Engineer: The target is the PE domain-containing protein from Amycolatopsis, and the sequence used may be only one domain of it. The binder is an 89-residue minibinder.
Target sequence: MAGGYTFDADAMADRIRQLEDVRNRIRDQHQVLGKRSWIEPPSNDDPAKAQVKATLVSIAIAAGHNLAMYQYADAYLGKLYEAAGRYGAQEESTGALFEK
Starting design: MKKLIKFLIEFKEFFKELIELVEDEDDEEEKEVAKMGLKVQKLLIEFLKLVDEYEKNGEPDIDEELDKIFKKMKKSYKKFKKYLKKVIN

In silico complex, binder last:
Amino acid sequence: MAGGYTFDADAMADRIRQLEDVRNRIRDQHQVLGKRSWIEPPSNDDPAKAQVKATLVSIAIAAGHNLAMYQYADAYLGKLYEAAGRYGAQEESTGALFEK
Amino acid sequence: MKKLIKFLIEFKEFFKELIELVEDEDDEEEKEVAKMGLKVQKLLIEFLKLVDEYEKNGEPDIDEELDKIFKKMKKSYKKFKKYLKKVIN
């Protein structure tokens, strides 16, 4: 809500910053899943072998899905960076005209 | 198990935040892919909660429900990845 000369540039920058934060949090969570140090191994005495397999499959899907959501956020940010670049170039050109 | 479910619930909150941030997007395909991603996460959490419940009780009806949810989750994940390729291409 600054002046008219910003043309929502601050809102766009803030949106990009928030999206970068969410993307980075997803990346960090993906790295935690990849370490596996906090995942307990299946018990050899456990009669629920199907449940063990389901857990392992679910961990693999969770990791793959988390990576996929990171890719989505990263690609969307790429589109916003391009839009912000055109926005910034437009402001720069306007300023140059003002200068002469 | 509980640690994994807790992590996935936290991931779900990140996905919700992401959807809110793209809500102003005019491209309906872009918004729909994010919603598909959240659906996959919800199904994954639902499945794992049922696995945890099965471990406690071992009821036969839970076995059938587990299979249904697992298949639905895998189908949703496959569909999500297909549409994801269209928007990140």
How does the starting design sit?

Analyst: It is three helices against a largely helical surface. In the model, helix 1 runs Phe7, Phe11, Phe14 and Phe15 along target residues such as Leu33, Gln29, Ile26 and Met69. Helix 2 places Val33 and Ala34 by target Tyr72, and Leu44 and Phe47 by target Ser58. Helix 3 adds Phe70, Tyr77 and Phe80, which meet target Val57, His65 and Ala68 among others. Every structure and every verdict here is computed, resting on how a prediction model judges the interface, and nothing has been measured.

Engineer: The first round is F70K, on helix 3. What does a lysine do there?

Analyst: It is predicted to impair binding severely, so Phe70 stays. In the starting model Phe70 rests against target Val57. With Lys70 the model finds no pose it trusts, so there are no new contacts to read. A likely reason is that a charged side chain is a poor partner for greasy Val57.

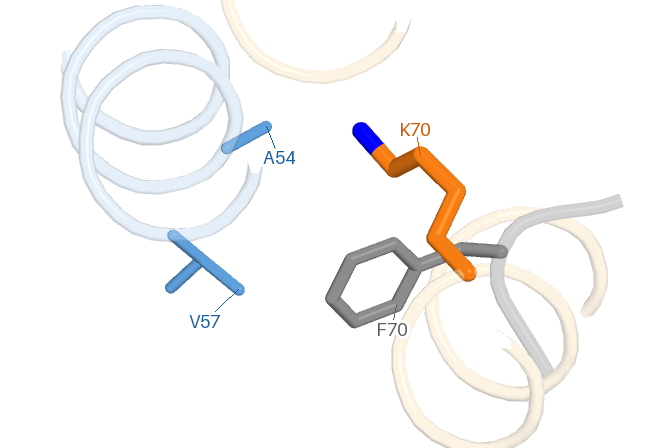
F70K, with the old side chain in gray and the new one in orange, laid onto the earlier design's pose beside target Ala54 and Val57 in blue. Throughout, dashed lines are the polar contacts of just the one model drawn; some don't hold up in repeat predictions, and the text doesn't count them.

Engineer: Next comes L4I/V22D, one replacement near the start of helix 1 and one in the loop after it.

Analyst: Predicted affinity is far lower, and neither replacement is kept. Leu4 touches target Trp38 and Ile59, and Val22 touches target Tyr76. In the new model the binder sits differently: Ile4 lands by target Tyr72, and Asp22 has no lasting partner. Swapping a greasy side chain for a charged one at position 22 may contribute, but the pair cannot be separated.

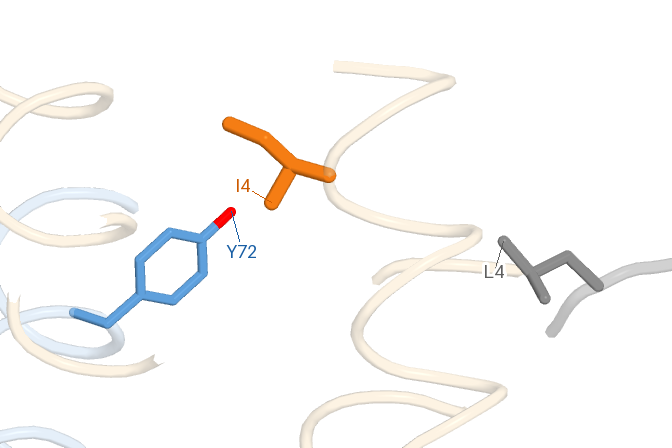
L4I, with the old binder laid onto the new pose, near target Tyr72.

Engineer: What about V33I/Y77W? Both keep a greasy character, one on helix 2 and the other on helix 3.

Analyst: The modelled interaction gets weaker, and the best design so far is unchanged. Ile33 still meets target Tyr72, as Val33 does. Trp77 keeps Tyr77's contacts with target Ile61, Gly64 and His65 and adds Ala68. Elsewhere, Glu30 gains a hydrogen bond to Tyr72, while Val87 loses its contacts with Tyr72 and Lys79. Extra size at one or both positions may be hard to accommodate, but the local contacts don't settle it.

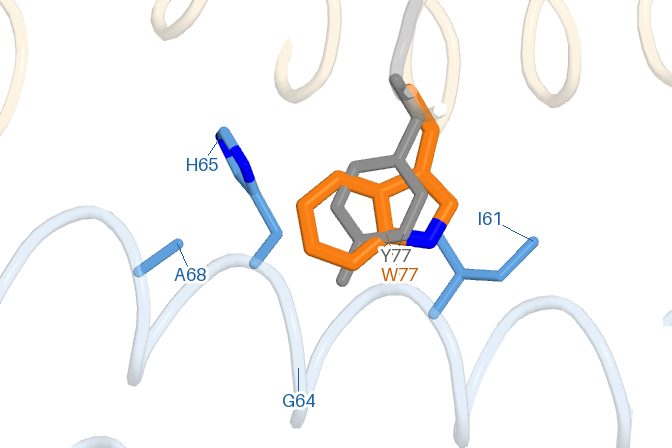
Y77W, with target Ile61, Gly64, His65 and Ala68.

Engineer: The following round is E30A/L48I, both on helix 2. Glu30 faces target Lys79, and Leu48 lies at the edge, near target Ser58.

Analyst: This one is expected to reduce affinity, so both original residues remain. Glu30 has a salt bridge with Lys79 and contacts Tyr72 and Tyr76. Ala30 retains only the backbone hydrogen bond to Tyr72. Ile48 makes slight contact with target Thr55 and Ser58. The model partly compensates, with Asp27 pairing with Lys79 and Glu25 with target Arg15. Losing a negative charge beside a lysine is a plausible cost, though L48I could share the blame.

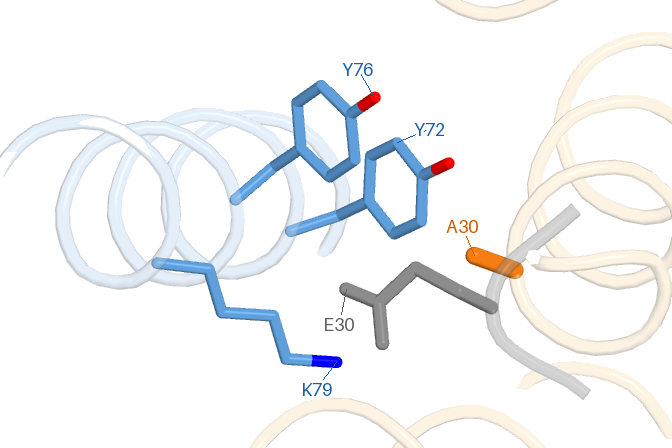
E30A, with target Tyr72, Tyr76 and Lys79.

Engineer: V22L now tests the loop position by itself, with a slightly larger greasy side chain.

Analyst: V22L is predicted to be deleterious, and Val22 stays. Leu22 holds on to Val22's contact with target Tyr76 and also reaches Tyr72, so the site itself looks no poorer. Further away, Val87 loses its backbone hydrogen bond to Lys79 and Ile88 loses its contact with Ala75. The added bulk may disturb the fit, but that is a tentative reading.

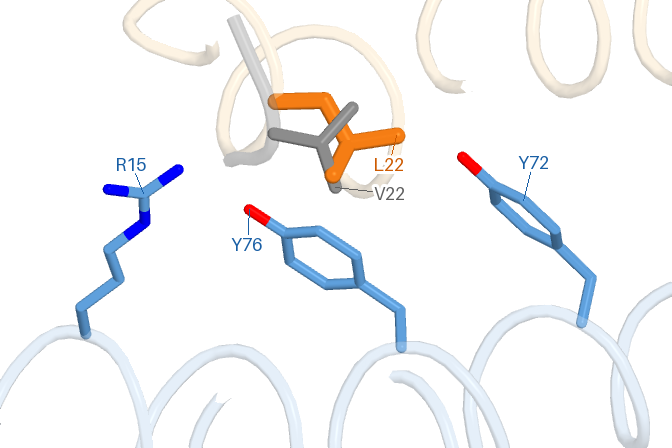
V22L, with target Arg15, Tyr72 and Tyr76.

Engineer: A34E puts a long, acidic side chain on helix 2, where a small alanine meets target Tyr72.

Analyst: Predicted binding drops sharply, and Ala34 is retained. The model no longer settles on a trustworthy pose, so Glu34 cannot be assigned any contacts. Ala34 is small and nonpolar against the aromatic ring of Tyr72. Glutamate is both larger and charged, and either property could be the problem.

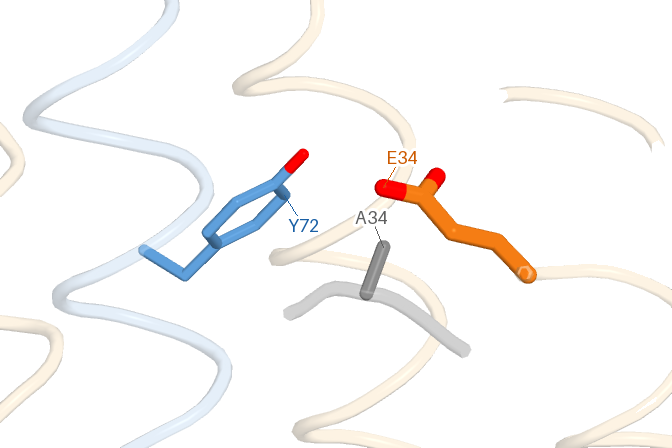
A34E, laid onto the earlier design's pose, with target Tyr72.

Engineer: L8F/F80I exchanges greasy side chains on two helices, making position 8 larger and position 80 smaller.

Analyst: The pair is expected to reduce affinity by a large margin, and it is dropped. Leu8 contacts target Ala62, while Phe80 spans His65, Ala68 and Met69. Neither new residue has a reliable pose. Changed size at either site could matter, and this round cannot say which.

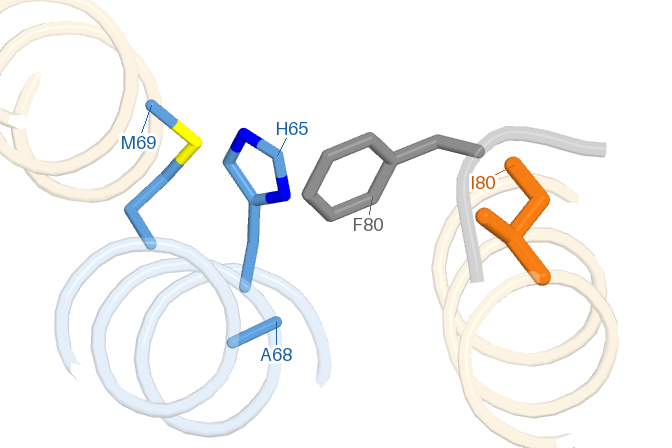
F80I, laid onto the earlier design's pose, with target His65, Ala68 and Met69.

Engineer: Then F80L, alone, is informative. Does leucine stand in for phenylalanine?

Analyst: It does not, according to the prediction: the modelled interaction becomes much weaker, and Phe80 is kept. Leu80 only grazes His65 and Met69, and contact with Ala68 disappears. The pose shifts too, costing Glu17 its salt bridge with target Arg25, Phe14 its contact with Ile26 and Leu18 its contact with Ala73. The simplest inference is that leucine lacks the size and aromatic ring to fill this place.

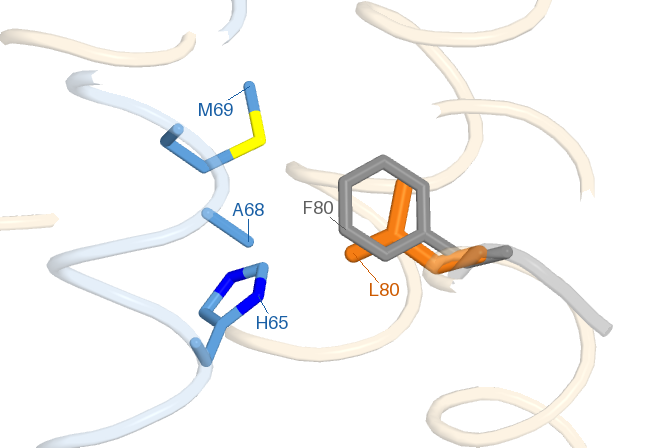
F80L, with target His65, Ala68 and Met69.

Engineer: L21V/D24E sits where helix 1 runs into the loop, close to target Arg15.

Analyst: Predicted affinity is lower, and the replacements are not carried forward. Leu21 contacts target Gln18 and Leu19, and its backbone bonds to Arg15. Val21 has only weak contacts with Arg15, Gln18 and Tyr76. Glu24, by contrast, forms a salt bridge with Arg15 that Asp24 lacks. Perhaps the smaller side chain at 21 gives up more than the new charge pair returns, but the two changes are not tested separately.

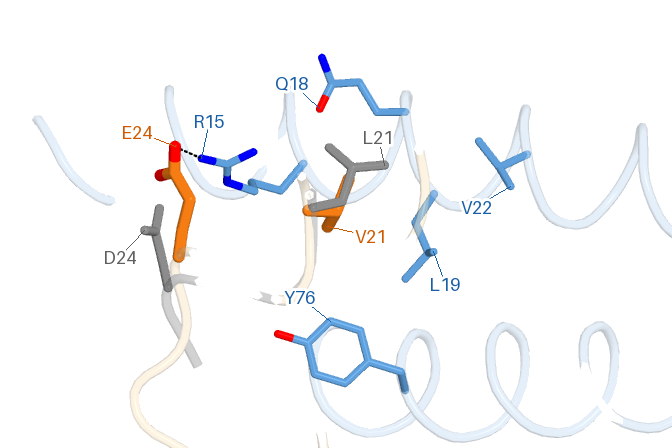
L21V and D24E, with target Arg15, Gln18, Leu19, Val22 and Tyr76.

Engineer: E55Q removes a charge at the far end of helix 2 and leaves the side chain nearly the same size.

Analyst: This is predicted to be neutral, so there is no reason to replace the best design so far. Glu55 has a hydrogen bond to target Gln51, whereas Gln55 makes only faint contact with it. Since losing that bond changes so little, it probably contributes little in the model.

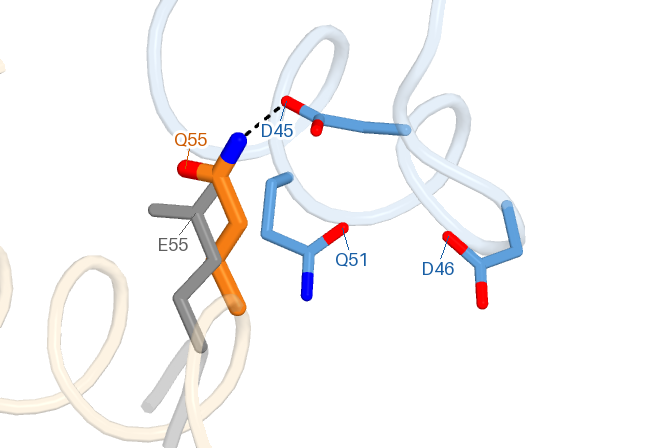
E55Q, with target Asp45, Asp46 and Gln51.

Engineer: L48W/F80Y enlarges one side chain on helix 2 and adds a hydroxyl to the aromatic residue on helix 3.

Analyst: It is predicted to impair binding, and neither replacement stays. That is despite visible gains: Trp48 contacts Thr55 and Ile59 and hydrogen-bonds to Ser58, while Tyr80 keeps His65 and Ala68 and bonds to the backbone of Met69. In exchange, Leu4 loses Ile59, Phe15 loses Ile26 and Val87 loses its bond to Lys79. One possibility is that a polar hydroxyl is unwelcome in a greasy setting, but Trp48 may equally be at fault.

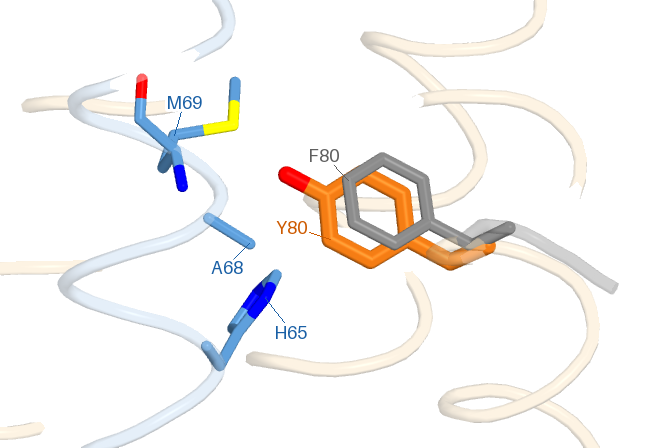
F80Y, with target His65, Ala68 and Met69.

Engineer: E25S/F80W tries a larger aromatic at position 80, together with a short polar residue in the loop.

Analyst: The computed effect is strongly unfavorable, and the best design so far stands. Glu25 hydrogen-bonds to target Tyr76, and Phe80 has its usual contacts with His65, Ala68 and Met69. With both replaced, no dependable pose emerges. Tryptophan may be too big for the site, but the loss of Glu25 is an alternative that this round leaves open.

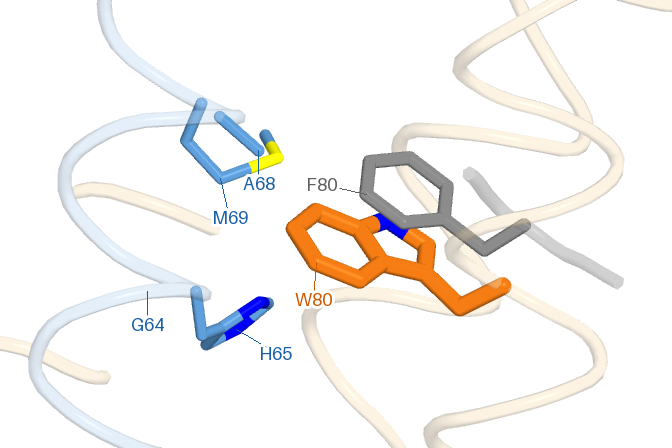
F80W, with target Gly64, His65, Ala68 and Met69.

Engineer: F14N trades a large aromatic on helix 1 for a small polar side chain.

Analyst: F14N is predicted to improve binding, and it becomes the best design so far. Phe14 lies against target Arg25, Ile26 and Gln29. Asn14 gives up that broad contact for a hydrogen bond to Arg25. Two of those three neighbors are polar, so a polar side chain plausibly suits them better. One blemish is that Lys3 now sits near target Arg36, another positive charge.

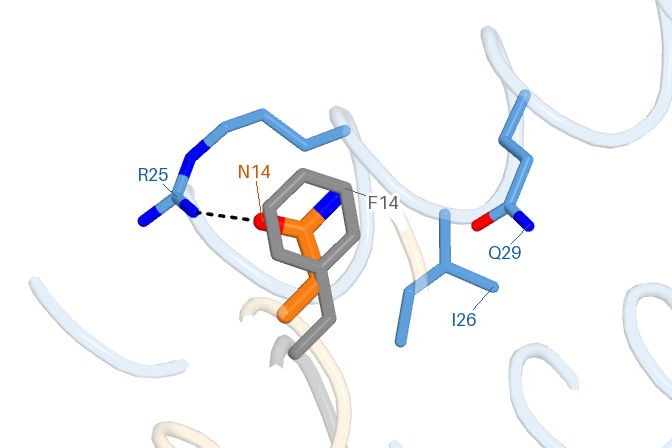
F14N, with target Arg25, Ile26 and Gln29.

Engineer: With Asn14 in place, L8Y puts a polar aromatic on helix 1, where Leu8 touches target Leu33.

Analyst: The modelled interaction gets weaker, so Leu8 remains and Asn14 is still the only change carried. Tyr8 bonds to the backbone of Ser58 and touches Ala62, and Phe7 gains contact with Gln29 and Leu33. However, Phe15 loses Ile26 and His65, and Glu25 loses its hydrogen bond to Tyr76. The larger side chain may be pushing its neighbors out of place.

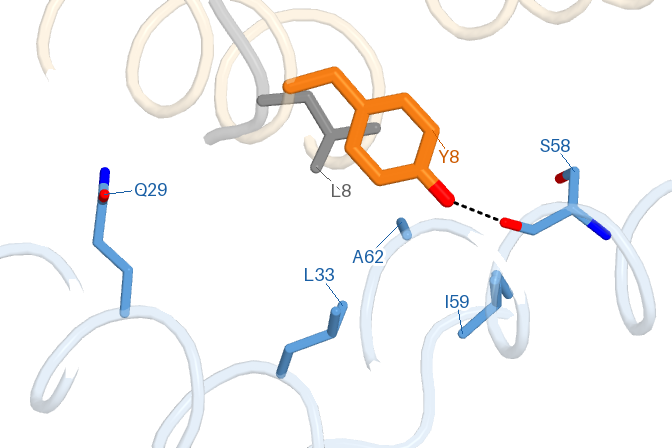
L8Y, with target Gln29, Leu33, Ser58, Ile59 and Ala62.

Engineer: F11S/G37S introduces two serines, one on helix 1 and one on helix 2.

Analyst: Predicted affinity is higher, and both serines join Asn14 in the best design so far. Phe11 contacts Gln29, while Ser11 hydrogen-bonds to both Gln29 and Asn66. Ser37 keeps Gly37's backbone bond to His65, adds a side-chain bond to it and touches Met69. Some contacts disappear, including Glu30's backbone bond to Tyr72. Small polar side chains plausibly match these polar neighbors, but the gain belongs to the pair.

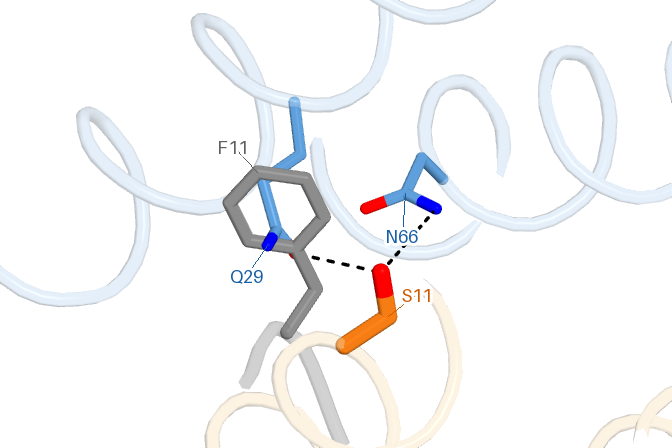
F11S, with target Gln29 and Asn66.

Engineer: E23K reverses a charge in the loop.

Analyst: Hardly any change is expected in affinity, and Glu23 stays. Neither Glu23 nor Lys23 has a lasting contact with the target, which is probably why the reversal matters so little.

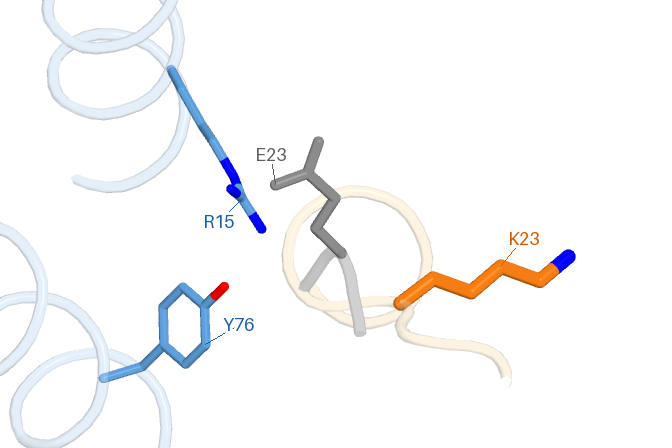
E23K, with target Arg15 and Tyr76.

Engineer: E17L replaces an acid on helix 1 with a greasy residue, close to both target Arg25 and target Asp21.

Analyst: The replacement is predicted to be neutral, and Glu17 is kept. Leu17 preserves the contact with Val22 but loses the salt bridge with Arg25. It also removes a negative charge from beside Asp21, so the gain and the loss may roughly cancel.

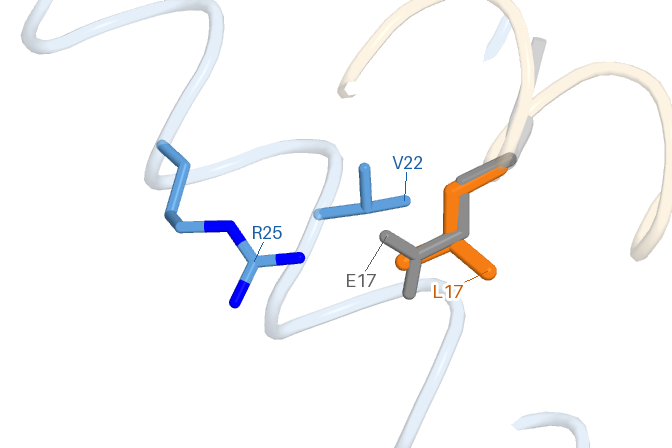
E17L, with target Val22 and Arg25.

Engineer: That completes the rounds. Which design finishes ahead?

Analyst: The one carrying F14N, F11S and G37S. It is predicted to bind far better than the starting design, and its modelled interface is confident.
Best design overall: MKKLIKFLIESKENFKELIELVEDEDDEEEKEVAKMSLKVQKLLIEFLKLVDEYEKNGEPDIDEELDKIFKKMKKSYKKFKKYLKKVIN

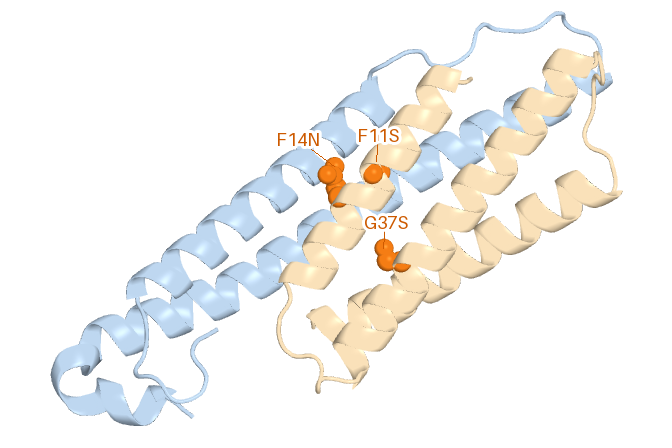
The whole complex, with the target in pale blue, the binder in pale orange and the side chains that differ from the start as orange spheres.

Engineer: So what does this target want from a binder?

Analyst: The predictions favor a greasy framework with small polar side chains at selected points. On helix 3, Phe70 belongs by Val57, where lysine is heavily penalized. Phe80 belongs by His65, Ala68 and Met69: leucine alone fails there, while isoleucine, tyrosine and tryptophan also do poorly, though each arrives with a second change. On helix 1, Leu8 is preferred to tyrosine. In the loop, Val22 is preferred to leucine, and on helix 2 a small residue at 34 suits Tyr72 where glutamate does not.

Beside Arg25 and Gln29, the predictions favor asparagine at 14 over phenylalanine. Serines at 11 and 37 look good together near Gln29, Asn66 and His65, with their separate shares unknown. Positions 17, 23 and 55 tolerate the single replacements tried. The value of Glu30 is uncertain, since E30A comes with another change and the best design does without Glu30's contacts.

What to avoid is charge against the greasy and aromatic patches, and resizing side chains that already fit. New contacts are no guarantee either: L48W/F80Y gains several and is still predicted to bind less well.